User: What surface does this nanobody cover on its target, an HTH marR-type domain-containing protein from Enterococcus?

Target: MEPVKTNEDNLSENIYQANLVQQEFIETRLKKIGLTSHQARALNYISRYPGVIQKKIANYLGKQDATITNILKTLEKKDYIYREIPKNNERQKNLFLTEKGEESIKQIRLIFQDLEAQLTQELEAEEQLLLKKLLKKIQ

Starting nanobody: QVQLQESGGGLVQPGGSLRLSCAASGSFLSFYDTGWYRQPPGKQREWVATIFDSGRIKYADSVKGRFAISRDNAKNTVYLQMNDLKPEDTAVYYCNAGSSWYSSWGQGTQVTVSS

Backbone model:
Amino acid sequence: MEPVKTNEDNLSENIYQANLVQQEFIETRLKKIGLTSHQARALNYISRYPGVIQKKIANYLGKQDATITNILKTLEKKDYIYREIPKNNERQKNLFLTEKGEESIKQIRLIFQDLEAQLTQELEAEEQLLLKKLLKKIQ
Amino acid sequence: QVQLQESGGGLVQPGGSLRLSCAASGSFLSFYDTGWYRQPPGKQREWVATIFDSGRIKYADSVKGRFAISRDNAKNTVYLQMNDLKPEDTAVYYCNAGSSWYSSWGQGTQVTVSS
Repeated sequence: MEPVKTNEDNLSENIYQANLVQQEFIETRLKKIGLTSHQARALNYISRYPGVIQKKIANYLGKQDATITNILKTLEKKDYIYREIPKNNERQKNLFLTEKGEESIKQIRLIFQDLEAQLTQELEAEEQLLLKKLLKKIQ
Repeated sequence: QVQLQESGGGLVQPGGSLRLSCAASGSFLSFYDTGWYRQPPGKQREWVATIFDSGRIKYADSVKGRFAISRDNAKNTVYLQMNDLKPEDTAVYYCNAGSSWYSSWGQGTQVTVSS
């Protein structure tokens, strides 16, 4: 039986470790502003698609309806979002950001500006562009 | 960080056409879902059209058949071709490029449809 050769420098492991670093950065900073990762992604989606219905958010995030219902109830209770019922469909509730929700989007953006700076501080501009291109090719 | 600059707005008569441009720098638009949004006077911002990173396109019902979104990856630019313009299309038009976590907005370009 041939010995299995372990390569700690393989591409998949390096991508995995880089993802762990950025996930910890994101979660730590979101916690300081009172948001979970799922809440932040939901707020961002509503910011981009005012009037979106819950099902679209659930599909986007790849989560079960019950999970999204809980996320949205919490965001509504904390005054990040509000709902409107269209005149022609009382069962459908369209989701919008409040002013507090809009402010949270600005805070989330600052977290990701800081993340980008931390991720790229050791990279030259040409290396950053190449890395982005190469990662896109494998996905 | 992707930076966005809109252009191509202006004053046009009903039935006319305009082409909006959203030029990006700092990153490739093909990494993002890029969309056009508009804010009519005294109203909330509303979605107009999106071109996804995959190239799939969606439109708001109010603009289907009149507006066409496209992306030129070589120029790192997204366009909105607006035909058969109506007074209700009057708004500041914004470009947005976003991922699952955050998005970037341009400064906006004014479109006014008036006789």

Expert: A mostly helical one, rich in basic residues. In the binder's CDR3, Trp101 lies against target Ile26, Ser37, Arg41 and Phe112, and Tyr102 against target Arg109 and Phe112. The framework covers target Ser47 through Tyr49, while CDR1 and CDR2 reach target Lys132 and Lys136. Numbering is sequential along each chain, not by antibody convention. All structures and outcomes here are computed predictions, not measurements.

User: With the best design so far as the reference, does F31H/Y102R make the binder less effective?

Expert: Yes, it is predicted to be less effective. Binder Phe31 rests on target Lys132 in the reference, and Tyr102 on target Arg109 and Phe112. The mutant has no reliable placement. An arginine beside target Arg109 may be repelled, but neither mutation is tested alone.

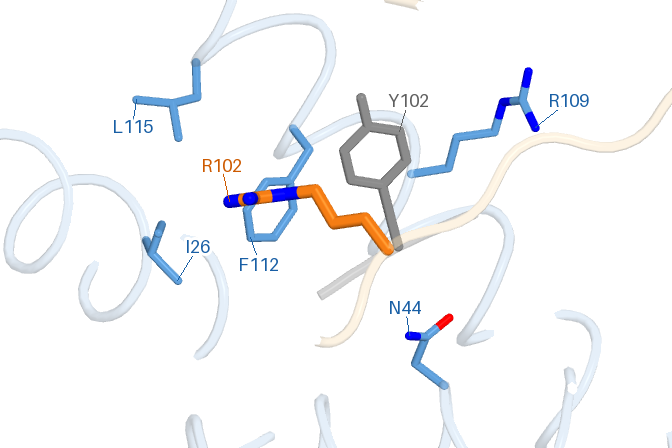
Y102R is overlaid on the reference pose, with the old side chain gray, the new one orange and target residues, including Arg109 and Phe112, blue. Dashes in these pictures mark polar contacts in a single prediction; the discussion ignores those that don't recur across predictions.

User: Is S103D better, worse or a tie?

Expert: Worse, by prediction. Binder Ser103 only grazes target Asn44, Arg48 and Arg109. Aspartate would seem to suit those arginines, yet the mutant's position is uncertain, and the contacts don't explain the loss.

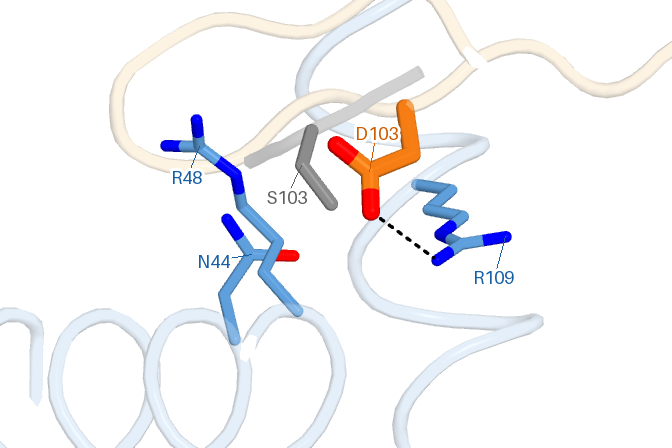
S103D is shown with target Asn44, Arg48 and Arg109.

User: Would W101Y/S103D bind better or worse than the reference?

Expert: It is predicted to bind better, and becomes the reference. Binder Tyr101 keeps tryptophan's partners, adds target Leu30 and Ala40, and hydrogen-bonds to target Ser37. Binder Asp103 gains a hydrogen bond to target Asn44 and a salt bridge with target Arg48. That arginine trades its hydrogen bonds with binder Asp33 and Asn96 for one with the Ser99 backbone. Since S103D alone loses, tyrosine makes the difference here, perhaps because its smaller ring lets the loop seat the aspartate.

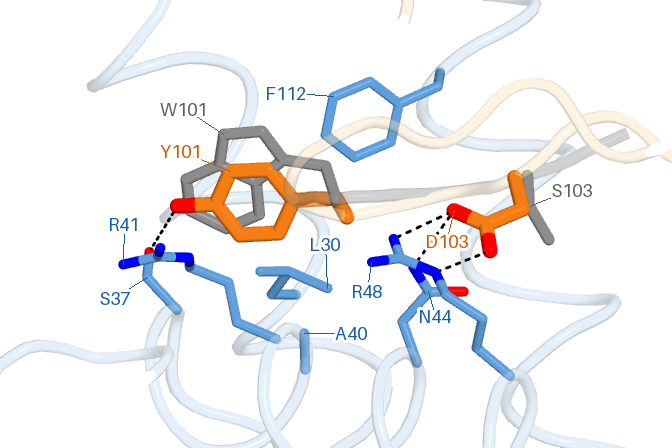
W101Y/S103D is shown with target Leu30, Ser37, Ala40, Asn44 and Arg48.

User: Predict how D53S/R56D/S100P/Y101W affects complex formation.

Expert: It is predicted to be strongly disfavoured, with no dependable pose. The mutations remove binder Asp53, which pairs with target Lys136, and Tyr101, which bonds to target Ser37. Binder Ser100 touches the target lightly and Arg56 has no steady partner, but any of the four could contribute.

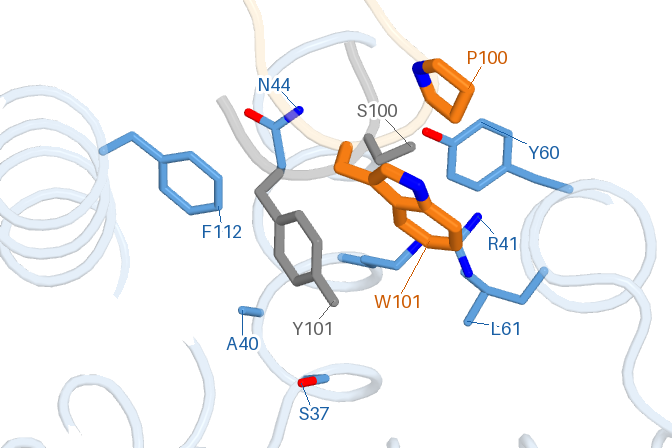
S100P/Y101W is overlaid on the reference pose near target Ser37, Arg41, Tyr60 and Phe112.

User: How does Y101W/D103I alter the interaction?

Expert: The modelled interaction is greatly diminished, leaving the new contacts uncertain. Isoleucine cannot reproduce aspartate's polar bonds to target Asn44 and Arg48, and tryptophan lacks tyrosine's hydroxyl. Both losses may matter.

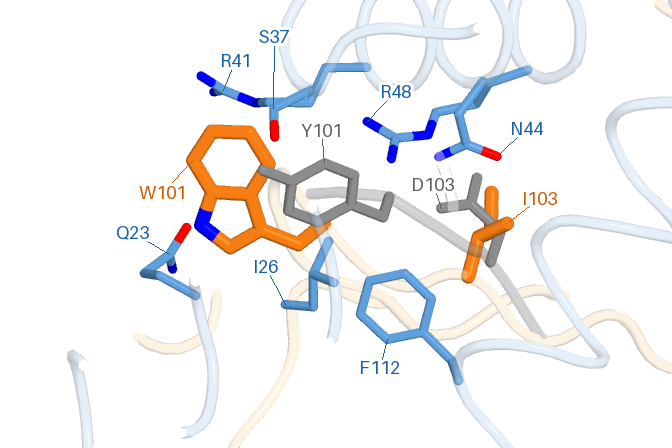
Y101W/D103I is overlaid on the reference pose near target Ser37, Asn44, Arg48 and Phe112.

User: Does S30G/D53N/N96W/D103Y make the binder less effective?

Expert: Yes, far less in the prediction, which finds no convincing arrangement. The acids that pair with target Lys136 and Arg48 both disappear. Binder Ser30 and Asn96 only brush those residues, respectively, though a bulky Trp96 might crowd the arginine.

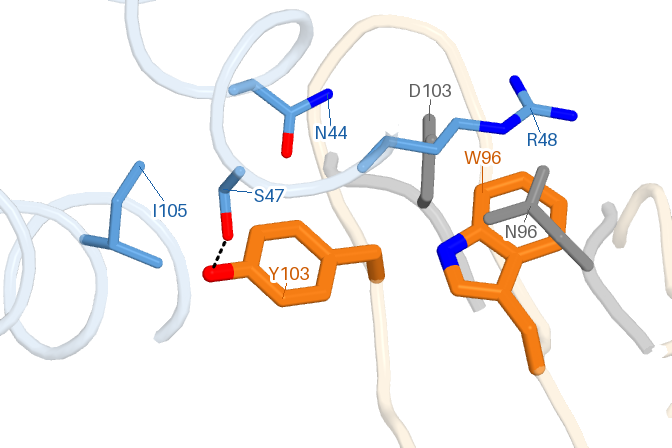
N96W/D103Y is shown with target Asn44, Ser47, Arg48 and Ile105.

User: Better, worse or a tie for S99E/Y101S?

Expert: Much worse, as computed, with no settled pose. Serine probably cannot fill tyrosine's space among target Ile26, Ala40 and Phe112. Glutamate might also disturb the backbone hydrogen bonds from binder position 99 to target Asn44 and Arg48.

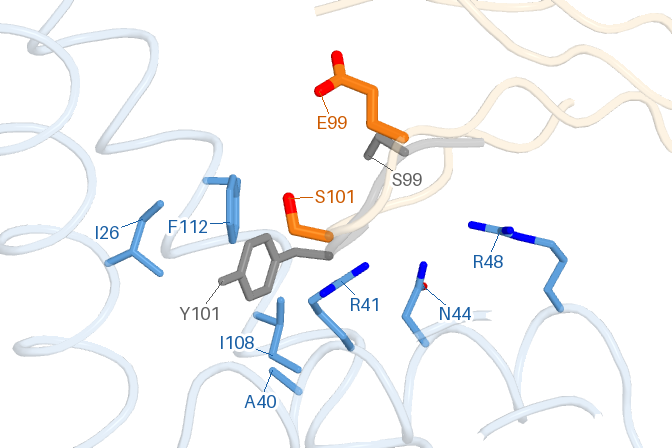
S99E/Y101S is overlaid on the reference pose near target Ala40, Asn44, Arg48 and Phe112.

User: Would F28D/F52P/S99G/S100P bind better or worse?

Expert: Better, according to the prediction, and all four mutations carry forward. Binder position 28 exchanges packing on target Leu129 for a salt bridge with target Lys136. Binder Gly99 keeps the backbone bonds, Pro100 still only skims the surface, and position 52 still has no steady partner. Elsewhere, binder Tyr37 gains a hydrogen bond to target Tyr49, while CDR1 loses contacts with target Lys132. The new charge pair or an altered loop shape could explain the gain.

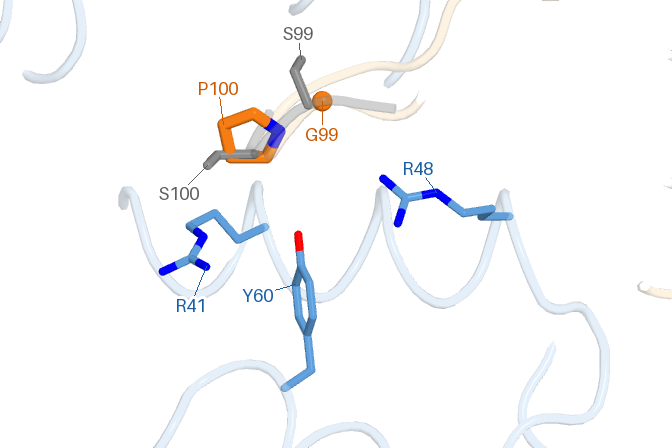
S99G/S100P is shown with target Arg41, Arg48 and Tyr60.

User: What does D28F/P100S/Y101W/D103T do to complex formation?

Expert: It is predicted to be heavily disfavoured, and the mutant cannot be placed reliably. It gives up the side chains that bond to target Lys136, Ser37, Asn44 and Arg48 all at once, so no single mutation can be blamed.

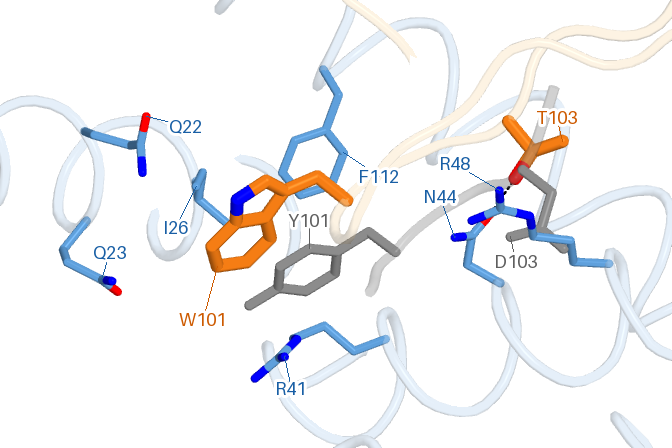
Y101W/D103T is shown with target Ile26, Asn44, Arg48 and Phe112.

User: How does Y101R change the interaction?

Expert: It is expected to weaken sharply. The ring of binder Tyr101 sits among target Ile26, Leu30, Ala40 and Phe112, beside Arg41. The new arginine's contacts are unresolved, but a positive charge plausibly suits neither the nonpolar walls nor that basic neighbour.

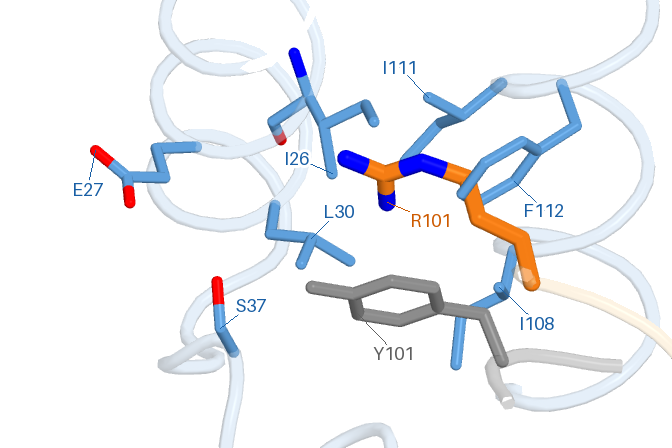
Y101R is overlaid on the reference pose near target Ile26, Leu30, Ser37 and Phe112.

User: Does S30D make the binder less effective?

Expert: No, it is predicted to be more effective, and becomes the reference. Neither serine nor aspartate at binder position 30 holds a steady target contact, so contacts don't explain this. Longer-range attraction to the basic surface is one possibility.

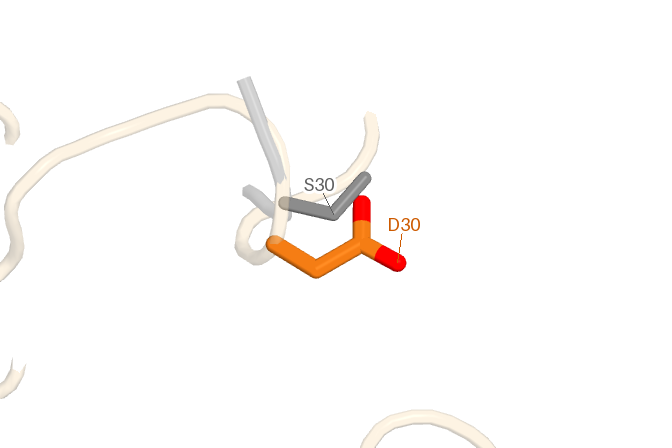
S30D is shown with no target residue close enough to draw.

User: Is D28T/T50P/G99L/Y101A better, worse or a tie?

Expert: Far worse in the prediction, with no clear placement. The binder loses its acid facing target Lys136 and its ring against target Phe112. Leucine might crowd target Asn44 and Arg48, and proline might distort the binder strand near target Tyr49.

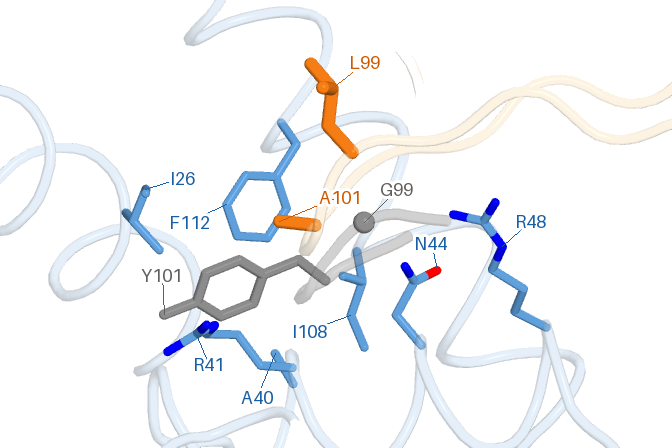
G99L/Y101A is shown with target Ala40, Asn44, Arg48 and Phe112.

User: Would D28Y/Y101L/Y102F/S104T bind better or worse?

Expert: It is predicted to bind much worse, without a trustworthy pose. Again the partner for target Lys136 and the ring at binder position 101 go. The mutations at binder positions 102 and 104, near target Arg109, are chemically milder, but their effects cannot be separated out.

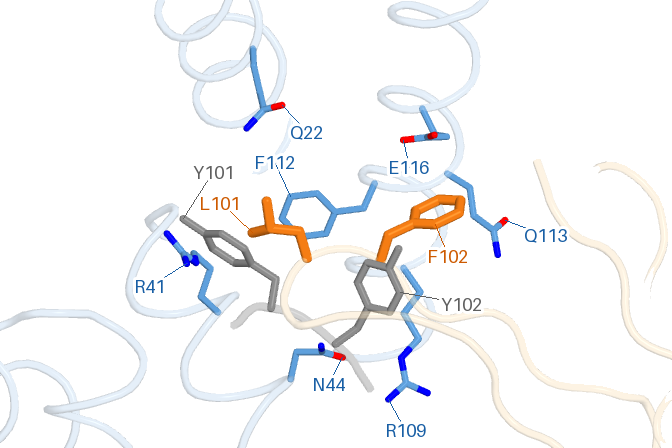
Y101L/Y102F is shown with target Arg41, Arg109 and Phe112.

User: Predict the effect of D103E on complex formation.

Expert: It is predicted to be strongly disfavoured. Binder Asp103 bonds to target Asn44 and Arg48 and has a backbone hydrogen bond with target Arg109, whereas the mutant has no settled position. Glutamate keeps the charge but adds a methylene, suggesting that reach matters here.

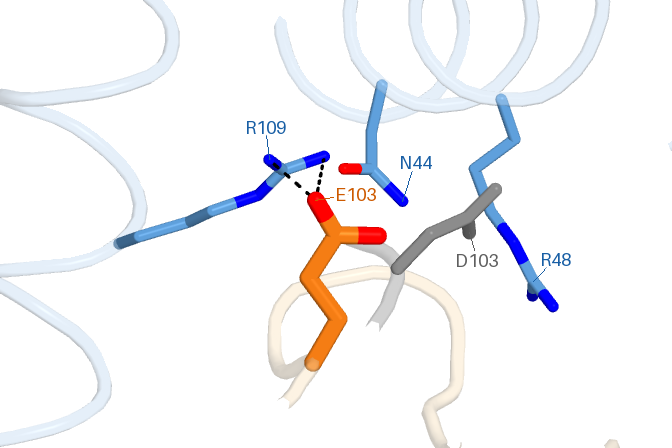
D103E is shown with target Asn44, Arg48 and Arg109.

User: How does G98W/Y102S alter the interaction?

Expert: The computed interaction is greatly diminished, and its geometry uncertain. Binder Gly98 just grazes target Arg48, where tryptophan may not fit, and serine removes the ring lying against target Arg109 and Phe112.

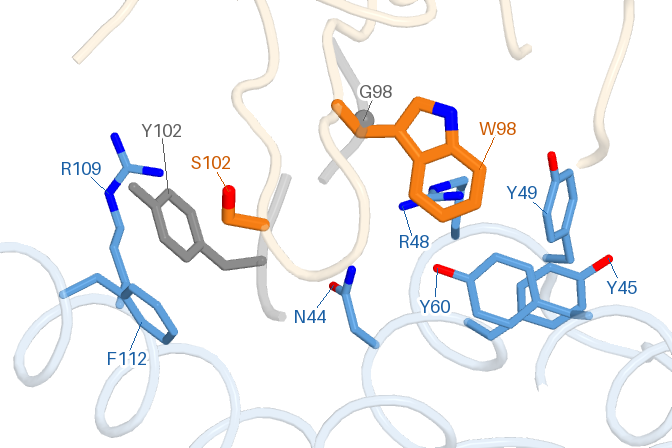
G98W/Y102S is overlaid on the reference pose near target Arg48, Arg109 and Phe112.

User: Does D28N/Y101I make the binder less effective?

Expert: Yes, far less by prediction, with no reliable pose. Asparagine cannot keep the salt bridge to target Lys136, and branched isoleucine probably substitutes poorly for a flat ring against target Ser37, Ala40, Arg41 and Phe112.

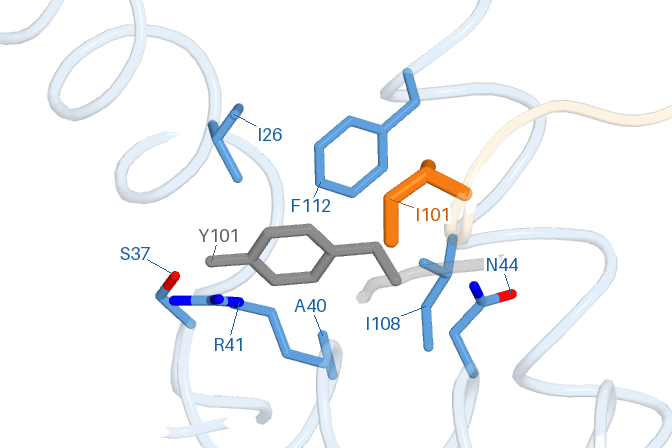
Y101I is shown with target Ser37, Ala40, Arg41 and Phe112.

User: Which design is best overall?

Expert: The F28D/S30D/F52P/S99G/S100P/W101Y/S103D mutant, which has a confidently modelled interface and is predicted to bind far better than the start.

Its sequence: QVQLQESGGGLVQPGGSLRLSCAASGSDLDFYDTGWYRQPPGKQREWVATIPDSGRIKYADSVKGRFAISRDNAKNTVYLQMNDLKPEDTAVYYCNAGGPYYDSWGQGTQVTVSS

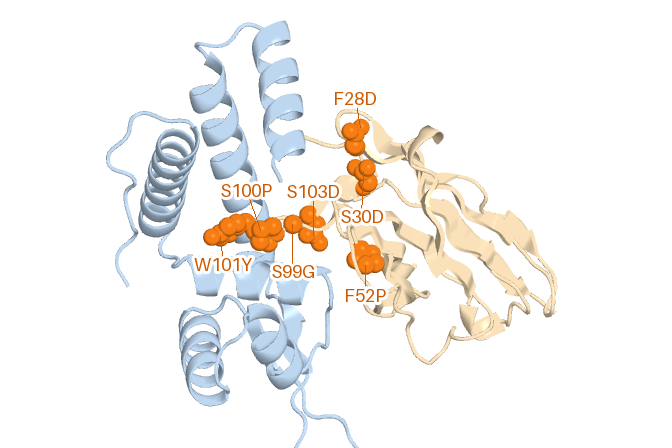
The whole final complex shows the target pale blue, the binder pale orange and the side chains that differ from the start as orange spheres.

User: What does this target want from a binder?

Expert: The predictions favour a CDR3 with Tyr101 against target Ser37, Ala40, Arg41 and Phe112, together with the short acid Asp103 at target Asn44 and Arg48. Supporting these are a small residue at binder position 99, whose backbone bonds to the same pair, an aromatic Tyr102 on target Arg109 and Phe112, and framework Tyr37 and Trp47 on target Tyr49.

They also favour an acidic CDR1: Asp30 helps on its own, while Asp28, facing target Lys136, is only tested alongside other mutations. They argue against arginine at binder position 101, glutamate at 103, and Trp101 combined with Asp103. Small or aliphatic residues at 101, and replacements for Tyr102, also fare poorly, though always in combination with other mutations.